Reading mutations in a nanobody against YbeY

The target is endoribonuclease YbeY from an unclassified Parcubacteria group bacterium, or possibly one domain of it. The site consists mainly of beta strands, with a loop alongside.

Target sequence: MTAFRNLTKQKPPVLAWQKLKNYVLGGKYELSLVLAGDRLLKNLNKRYRKKNKSADILSFSLSKNQGEIFINLKRCRRDLAFFYIHGLLHLKGLSHGVKMKNKEEAIMKKFGIKNYGK

Starting nanobody: QVQLQESGGGLVQAGGSLRLSCAASGRTSSIDIMGWFRQAPGTEREFVAAIRKILGNTYYADSVKGRFTISIDKAKNTVYLQMNSLKPEDTAVYYCAAYVGPTSRGGADYWGQGTQVTVSS

Co-folded model of the target and the binder:
Amino acid sequence: MTAFRNLTKQKPPVLAWQKLKNYVLGGKYELSLVLAGDRLLKNLNKRYRKKNKSADILSFSLSKNQGEIFINLKRCRRDLAFFYIHGLLHLKGLSHGVKMKNKEEAIMKKFGIKNYGK
Amino acid sequence: QVQLQESGGGLVQAGGSLRLSCAASGRTSSIDIMGWFRQAPGTEREFVAAIRKILGNTYYADSVKGRFTISIDKAKNTVYLQMNSLKPEDTAVYYCAAYVGPTSRGGADYWGQGTQVTVSS
Repeated sequence: MTAFRNLTKQKPPVLAWQKLKNYVLGGKYELSLVLAGDRLLKNLNKRYRKKNKSADILSFSLSKNQGEIFINLKRCRRDLAFFYIHGLLHLKGLSHGVKMKNKEEAIMKKFGIKNYGK
Repeated sequence: QVQLQESGGGLVQAGGSLRLSCAASGRTSSIDIMGWFRQAPGTEREFVAAIRKILGNTYYADSVKGRFTISIDKAKNTVYLQMNSLKPEDTAVYYCAAYVGPTSRGGADYWGQGTQVTVSS
């Protein structure tokens, strides 16, 4: 199940949030997805990574089957699907590299998602 | 330097209810998430529930959804687990947990000593 919160005044684009989560993490994974702005992402980035600037996306694993994704909707609106898939793959345990890039492209193609700017 | 103290465990009949409490002390301003894990003898410790302190987001294991409710009193830095419709399978030591930042390992940073919950049939 995906618990969804939009803390911004912007409407998110329509996206297969639950289907993507189920495909990458499985149906039993409990995801909290929070769409927020610069203030929250800057606060979290400062606490987590000790950087005094906003992040585009942050993910936190709570257990084997529970995790969180925070996405800066203001900064990531155009590429929201890419950032969401990126966050899901991080929670699955992938790190930056060729394997992650290949999986991102494959998932975006499978779900008919256009690859803007990357 | 976070200390966690659980209370409220005990013996209860199946179908009954218990409320666990966990008070945090020390550097409580560093706590981002508080929650509960449990462990029955011969098993691995398993996630039960958690709450993100400031935002109030809650998380539950599938096995407890609809029966357990987590809540927090931020002023007291105390998290509660209301356990309803208890089953013998809920018998375990319940551990309070605190997360003081993101964890890629999927585990908490601080743990309480545990409180026994025993559900008789």

All structures and binding outcomes here are computed, and none has been tested by experiment. Numbering runs sequentially along each chain, without an antibody scheme.

Initially, the nanobody's CDR1 loop meets target Arg47, CDR2 lies across target Arg5, Ser32, Glu68 and Phe70, and CDR3 reaches target Tyr48, Phe60 and Leu62. Each mutant alters the incumbent, the best nanobody so far, and is compared with it.

Consider p.Gly101Lys, which is predicted to improve binding. In CDR3, glycine makes no steady contact, whereas lysine rests against target Tyr48. Its long hydrocarbon stem suits an aromatic ring, which may outweigh the like charge of target Lys50 nearby. Binder Phe37, Ser104 and Arg105 also gain contacts, with target Ser63, Ser59 and Gly93 respectively. This mutant becomes the incumbent.

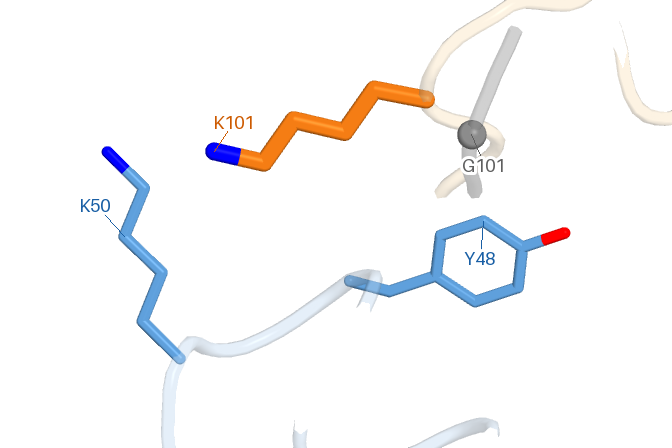
The p.Gly101Lys site with target Tyr48 and Lys50, showing the old side chain in gray, the new in orange and target residues in blue. In every panel, a dashed line is a polar contact in that particular model; the description keeps to bonds found in a majority of the models.

Next comes p.Asp32Ser + p.Asn57Gly + p.Tyr99Phe, a large predicted regression. No reliable pose emerges. In the incumbent, Asp32 (CDR1) forms a salt bridge with target Arg47, Asn57 (CDR2) hydrogen-bonds to target Arg5, and Tyr99 (CDR3) to the backbone of target Leu62. Each mutation removes a charged or polar group, so the blame cannot be divided, and the incumbent stays.

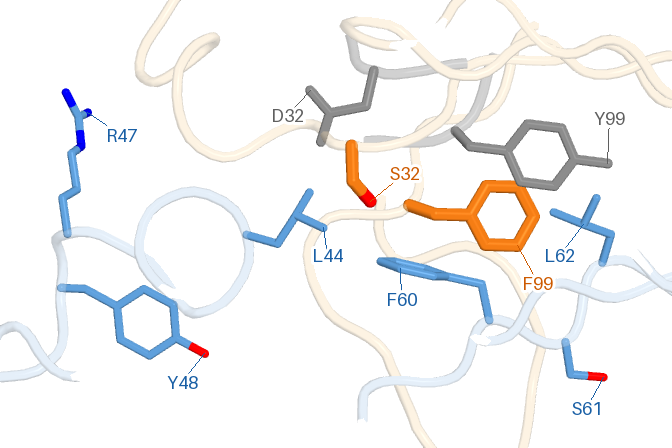
The p.Asp32Ser and p.Tyr99Phe sites near target Arg47, Tyr48 and Leu62.

The p.Ser30Gly + p.Leu55Pro + p.Tyr99Phe mutant is judged worse in predicted binding. Binder position 30 only grazes target Arg47 either way. In CDR2, Pro55 keeps a backbone hydrogen bond to target Arg5 but trades target Leu40 and Phe70 for Leu7. Binder Phe99 still leans on target Leu62 but lacks the hydroxyl to bond to its backbone. Either loss could matter, and the mutant is dropped.

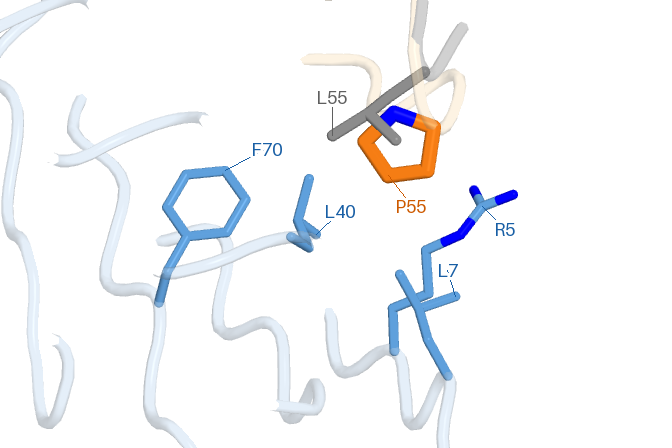
The p.Leu55Pro site with target Arg5, Leu7, Leu40 and Phe70.

For p.Arg52Val + p.Asn57His + p.Tyr99Phe, predicted affinity is far lower than the incumbent's. The mutant cannot be placed with confidence. Arg52 in CDR2 pairs with target Glu68, hydrogen-bonds to target Tyr48 and lies against target Phe70, and valine has neither the charge nor the reach to copy it. Since Phe99 allowed a pose in the previous mutant, the CDR2 mutations probably contribute.

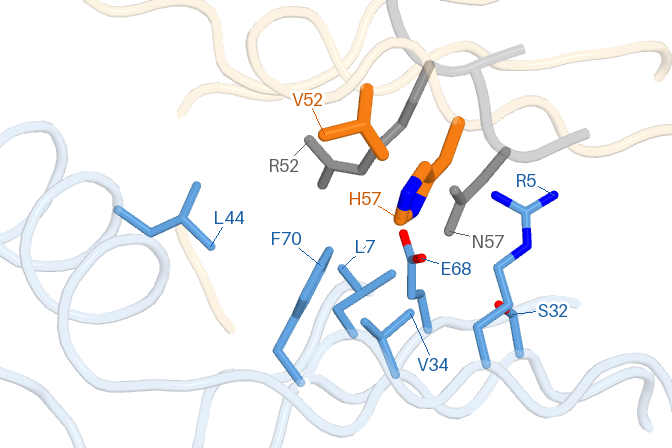
The p.Asn57His and p.Arg52Val sites with target Arg5, Glu68 and Phe70.

The p.Tyr99Asn + p.Thr103Gly + p.Ser104Val mutant is predicted to bind much less avidly than the incumbent. No convincing pose remains. The incumbent's CDR3 holds Tyr99 against target Leu62, Thr103 backbone to backbone with target Ser61, and Ser104 against target Ser59 and His90. Losing the ring and adding a flexible glycine could unsettle this loop.

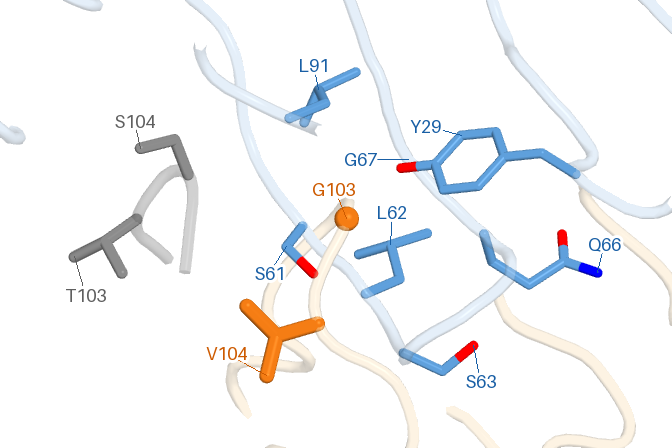
The p.Ser104Val and p.Thr103Gly mutations laid onto the incumbent's pose, near target Ser61, Leu62 and Ser63.

Take p.Ile31Phe + p.Arg52Tyr + p.Pro102Glu, which is expected to worsen binding greatly. Its placement is uncertain. Binder Ile31 has no steady contact to lose, but tyrosine cannot replace the salt bridge from binder Arg52 to target Glu68. Pro102 in CDR3 nestles against target Tyr48 and Phe60, an aromatic patch that probably suits a charged glutamate poorly.

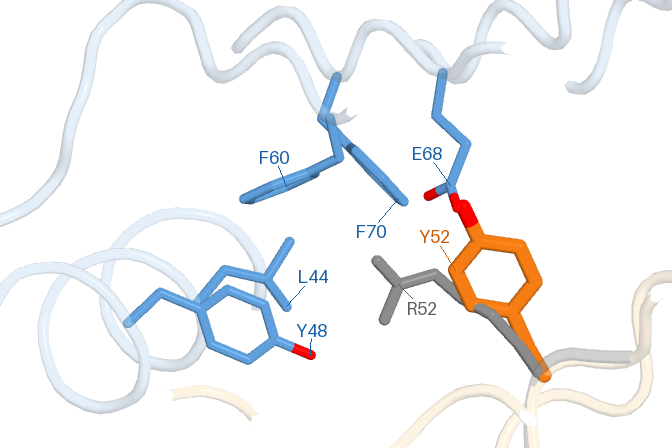
The p.Arg52Tyr mutation laid onto the incumbent's pose, with target Tyr48, Glu68 and Phe70.

With p.Arg105Asn, the prediction is essentially no change from the incumbent. This CDR3 arginine hydrogen-bonds to target Ser95 and the backbone of target Gly93, while the shorter asparagine merely brushes target Ser61. Those bonds seem to be worth little, perhaps because water can replace them. The incumbent is kept.

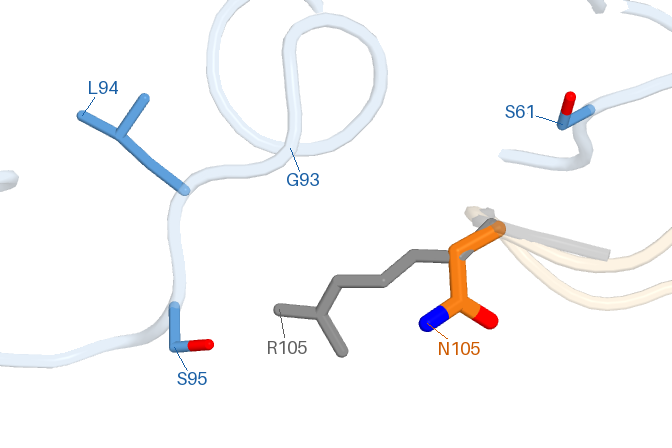
The p.Arg105Asn site with target Ser61, Gly93 and Ser95.

The p.Asp32Trp + p.Tyr99Trp + p.Pro102Met mutant is judged far worse in modelled binding. It finds no dependable pose. Binder Asp32 gives up the charge that pairs with target Arg47, and larger side chains replace Tyr99 beside target Leu62 and Pro102 beside target Tyr48 and Phe60. Hydrophobic bulk may simply not fit here, although no mutation is isolated.

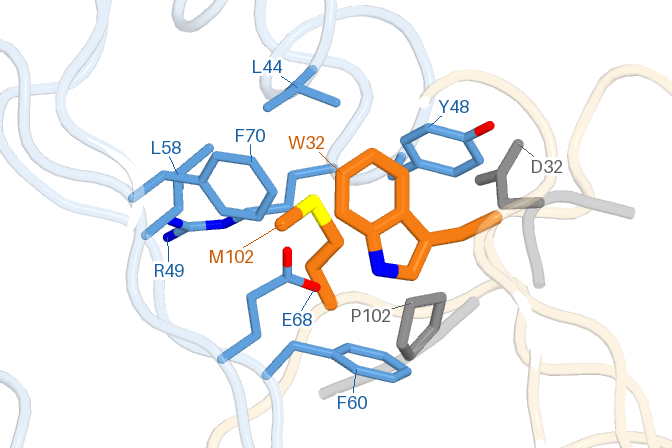
The p.Pro102Met and p.Asp32Trp sites near target Tyr48, Leu58 and Phe60.

Predicted affinity for p.Leu55Ala + p.Pro102Glu + p.Ser104Asn is far below the incumbent's. Again the pose is unresolved. Alanine is probably too short to cover target Leu40 and Phe70 as binder Leu55 does. Glutamate brings charge to proline's aromatic patch, and asparagine enlarges the residue beside target Ser59 and His90. Any of these could contribute.

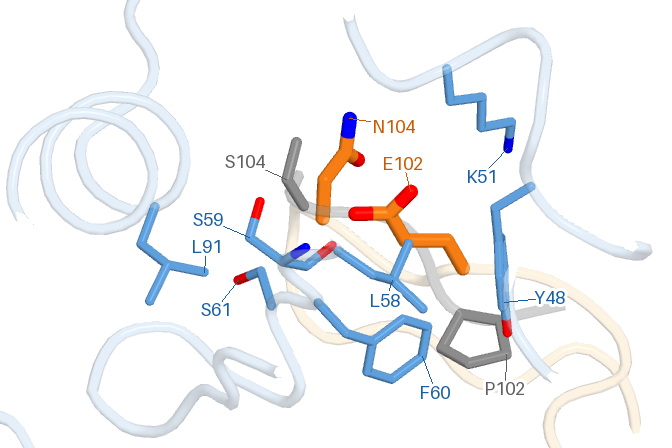
The p.Pro102Glu and p.Ser104Asn sites with target Tyr48, Ser59 and Phe60.

The p.Ile33Ser + p.Gly56Asp + p.Ser104Phe mutant is predicted to bind more avidly than the incumbent. The pose shifts. In CDR1, Ser33 gives up isoleucine's contact with target Leu62, and in CDR2, Asp56 just reaches target Arg5, where glycine had no steady partner. Binder Phe104 leaves target Ser59 and His90 to lie against target Leu62 and bond with it backbone to backbone. Binder Ile54 also settles onto target Leu44 and Phe70. The new nonpolar contacts may help, but the credit belongs to the set, and all three mutations carry forward.

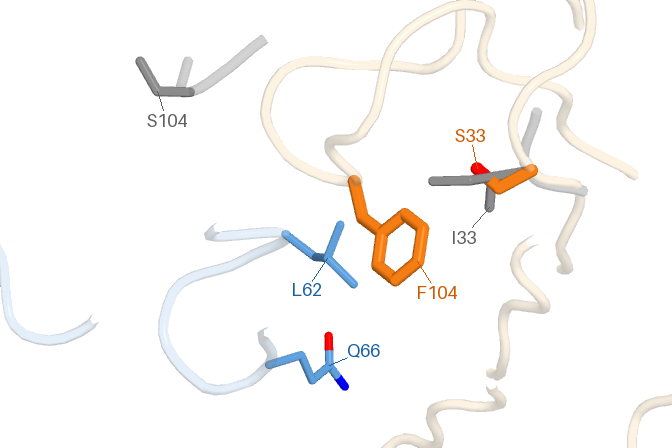
The p.Ser104Phe and p.Ile33Ser sites with target Leu62 and Gln66, the old binder laid onto the new pose.

Now consider p.Asp32Arg + p.Tyr59Trp + p.Arg105Gln, which is predicted to worsen binding sharply. In a shifted pose, binder Arg32 pairs with target Glu68, replacing aspartate's bridge to target Arg47. In CDR2, Trp59 packs broadly but exchanges tyrosine's hydrogen bonds to target Ser32 and Glu68 for bonds to the backbone of target Glu30 and Gly67. Binder Gln105 scarcely meets target Ser61, to which arginine was bonded. Plentiful new contacts apparently fail to compensate, and the incumbent stays.

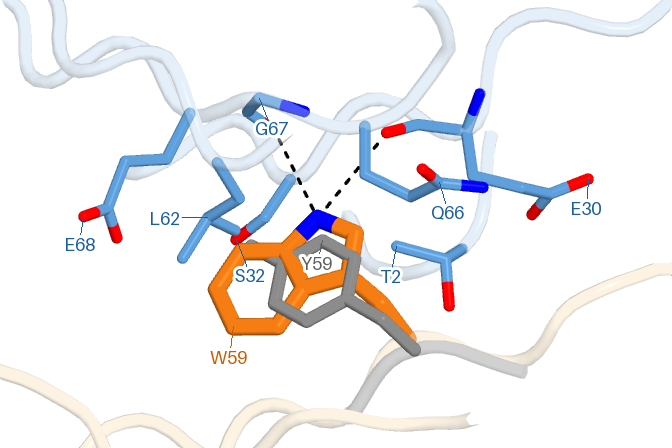
The p.Tyr59Trp site with target Glu30, Ser32, Gly67 and Glu68.

The p.Ile54Arg + p.Pro102Asp + p.Phe104Leu mutant is a large predicted regression from the incumbent. No trustworthy pose is found. Charges replace binder Ile54, against target Leu44 and Phe70, and binder Pro102, against target Tyr48 and Phe60, while leucine removes the ring beside target Leu62. Charging two nonpolar contacts is a plausible cause.

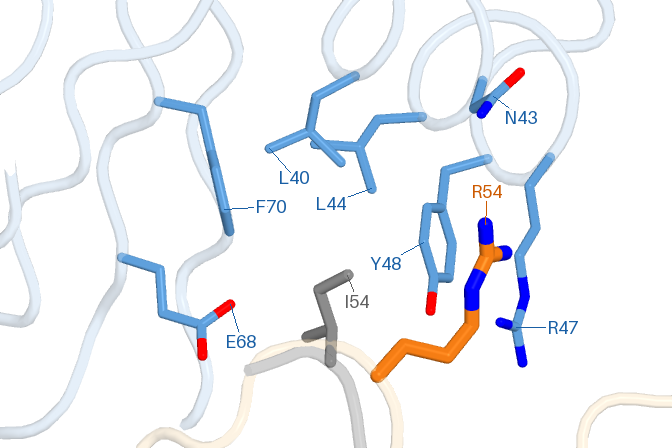
The p.Ile54Arg mutation laid onto the incumbent's pose, near target Leu44, Arg47 and Phe70.

Predicted binding of p.Ile54Val + p.Asp56Glu + p.Asn57Tyr is judged far worse. The nanobody has no settled placement. The first two mutations are conservative, slightly shortening the side chain on target Leu44 and Phe70 and lengthening the one near target Arg5. Tyrosine is more drastic, and may crowd the spot where binder Asn57 now touches target Ser32 and hydrogen-bonds to target Glu68.

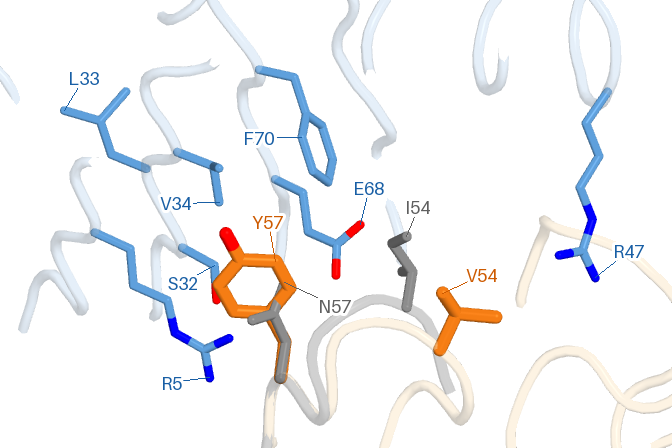
The p.Asn57Tyr and p.Ile54Val mutations laid onto the incumbent's pose, near target Arg5, Ser32 and Glu68.

For p.Met34Val, predicted affinity is similar to the incumbent's. Neither side chain at this CDR1 position steadily touches the target, which fits the neutral result. Methionine is retained.

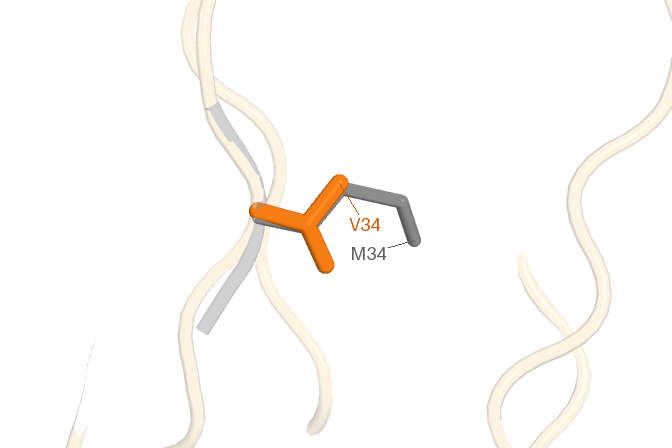
The p.Met34Val site, with no target residue close enough to draw.

The p.Asn57Ser mutant is expected to bind less avidly than the incumbent. Serine hydrogen-bonds to target Arg5 but loses asparagine's contacts with target Ser32 and Glu68. This isolates a position that earlier mutants changed only in combination. A compact amide, able to donate and accept hydrogen bonds, seems to fit this polar surface best, and Asn57 stays.

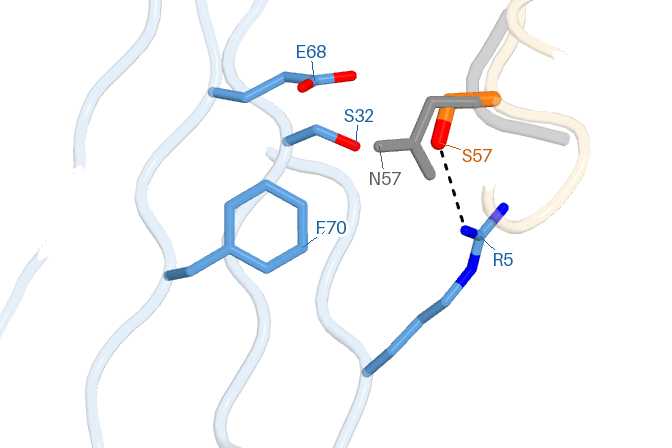
The p.Asn57Ser site with target Arg5, Ser32 and Glu68.

Consider p.Ile31Gly + p.Ile54Gly + p.Arg105Lys, which is expected to improve binding. Binder position 31 moves from grazing target Arg47 to grazing target Leu44. Gly54 loses isoleucine's packing, and Lys105 loses arginine's hydrogen bond to target Ser61 and contact with target Ser63. These losses do not explain the gain, but the pose also shifts: binder Arg27 bonds through its backbone to target Arg47, and binder Ser33 hydrogen-bonds to target Glu68. The glycines may let the loops reseat. All three mutations enter the incumbent.

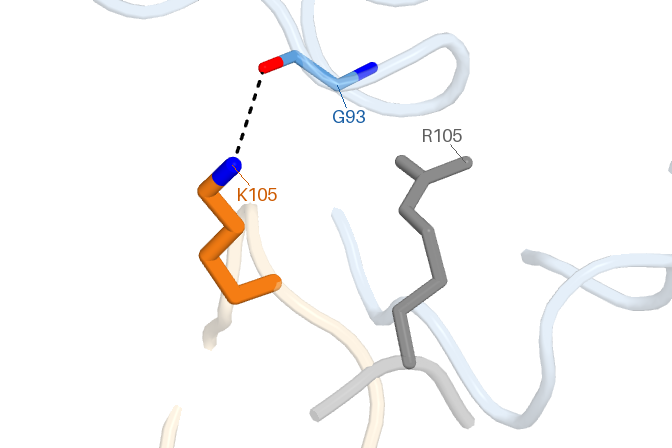
The p.Arg105Lys site with target Gly93, the old binder laid onto the new pose.

With p.Leu55Tyr, the prediction is a regression from the incumbent. The backbone bond to target Arg5 survives, but tyrosine leaves target Val34 and Phe70 for target Arg5, Leu7 and Leu40. Binder Tyr60 also loses its backbone bond to target Glu30. Proline likewise lost target Phe70, suggesting that leucine's size and shape suit this patch. Leucine is kept.

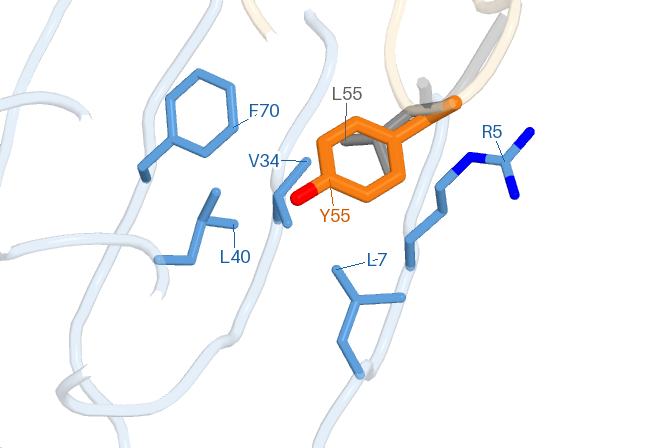
The p.Leu55Tyr site with target Arg5, Leu7, Val34, Leu40 and Phe70.

The p.Gly31Arg mutant is judged far worse in predicted binding. No credible pose remains, which glycine's faint contact with target Leu44 cannot explain. Isoleucine was accommodated here earlier, so arginine's length or its charge, in a loop facing target Arg47, may be responsible. Glycine stays.

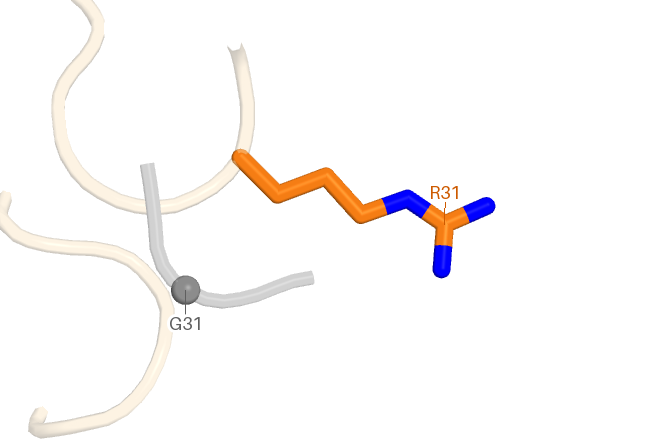
The p.Gly31Arg mutation laid onto the incumbent's pose, with no target residue close enough to draw.

The best design overall is p.Ile31Gly + p.Ile33Ser + p.Ile54Gly + p.Gly56Asp + p.Gly101Lys + p.Ser104Phe + p.Arg105Lys. It is predicted to bind far better than the starting nanobody, with moderate confidence in the interface.

Final sequence: QVQLQESGGGLVQAGGSLRLSCAASGRTSSGDSMGWFRQAPGTEREFVAAIRKGLDNTYYADSVKGRFTISIDKAKNTVYLQMNSLKPEDTAVYYCAAYVKPTFKGGADYWGQGTQVTVSS

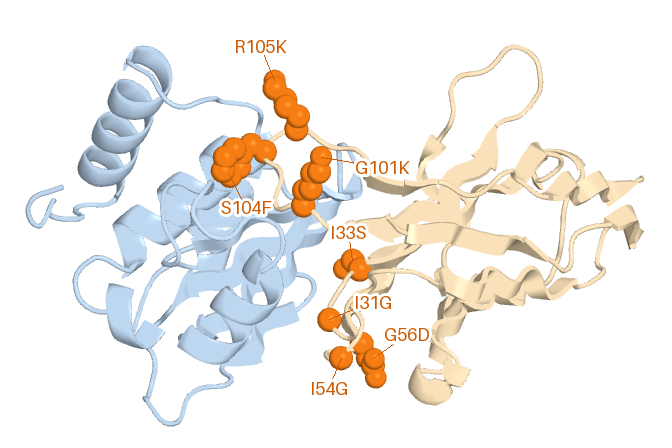
The final complex, with the target pale blue, the binder pale orange and side chains that differ from the start as orange spheres.

The predictions favor matched charges around a polar center. Binder Asp32 pairs with target Arg47, Arg52 with target Glu68, and framework Lys65 with target Glu30. Binder Ser33 and Tyr59 hydrogen-bond to target Glu68, and Asn57 to target Arg5 and Ser32. The predictions also favor well-fitted packing: binder Leu55 on target Val34 and Phe70, Tyr99 on target Leu62 with its backbone bond intact, Lys101 on target Tyr48, and Pro102 on target Tyr48, Leu58 and Phe60. Binder Thr103 pairs backbone to backbone with target Ser59 and Ser61, while Phe104 ends up against target Ser59 and His90.

Single mutations give the firmest guidance, favoring lysine over glycine at binder position 101, asparagine over serine at 57, leucine over tyrosine at 55 and glycine over arginine at 31. Positions 34 and 105 appear tolerant. On the weaker evidence of combined mutations, the predictions favor avoiding acids at 102, keeping tyrosine at 99, and preserving the charges at 32 and 52.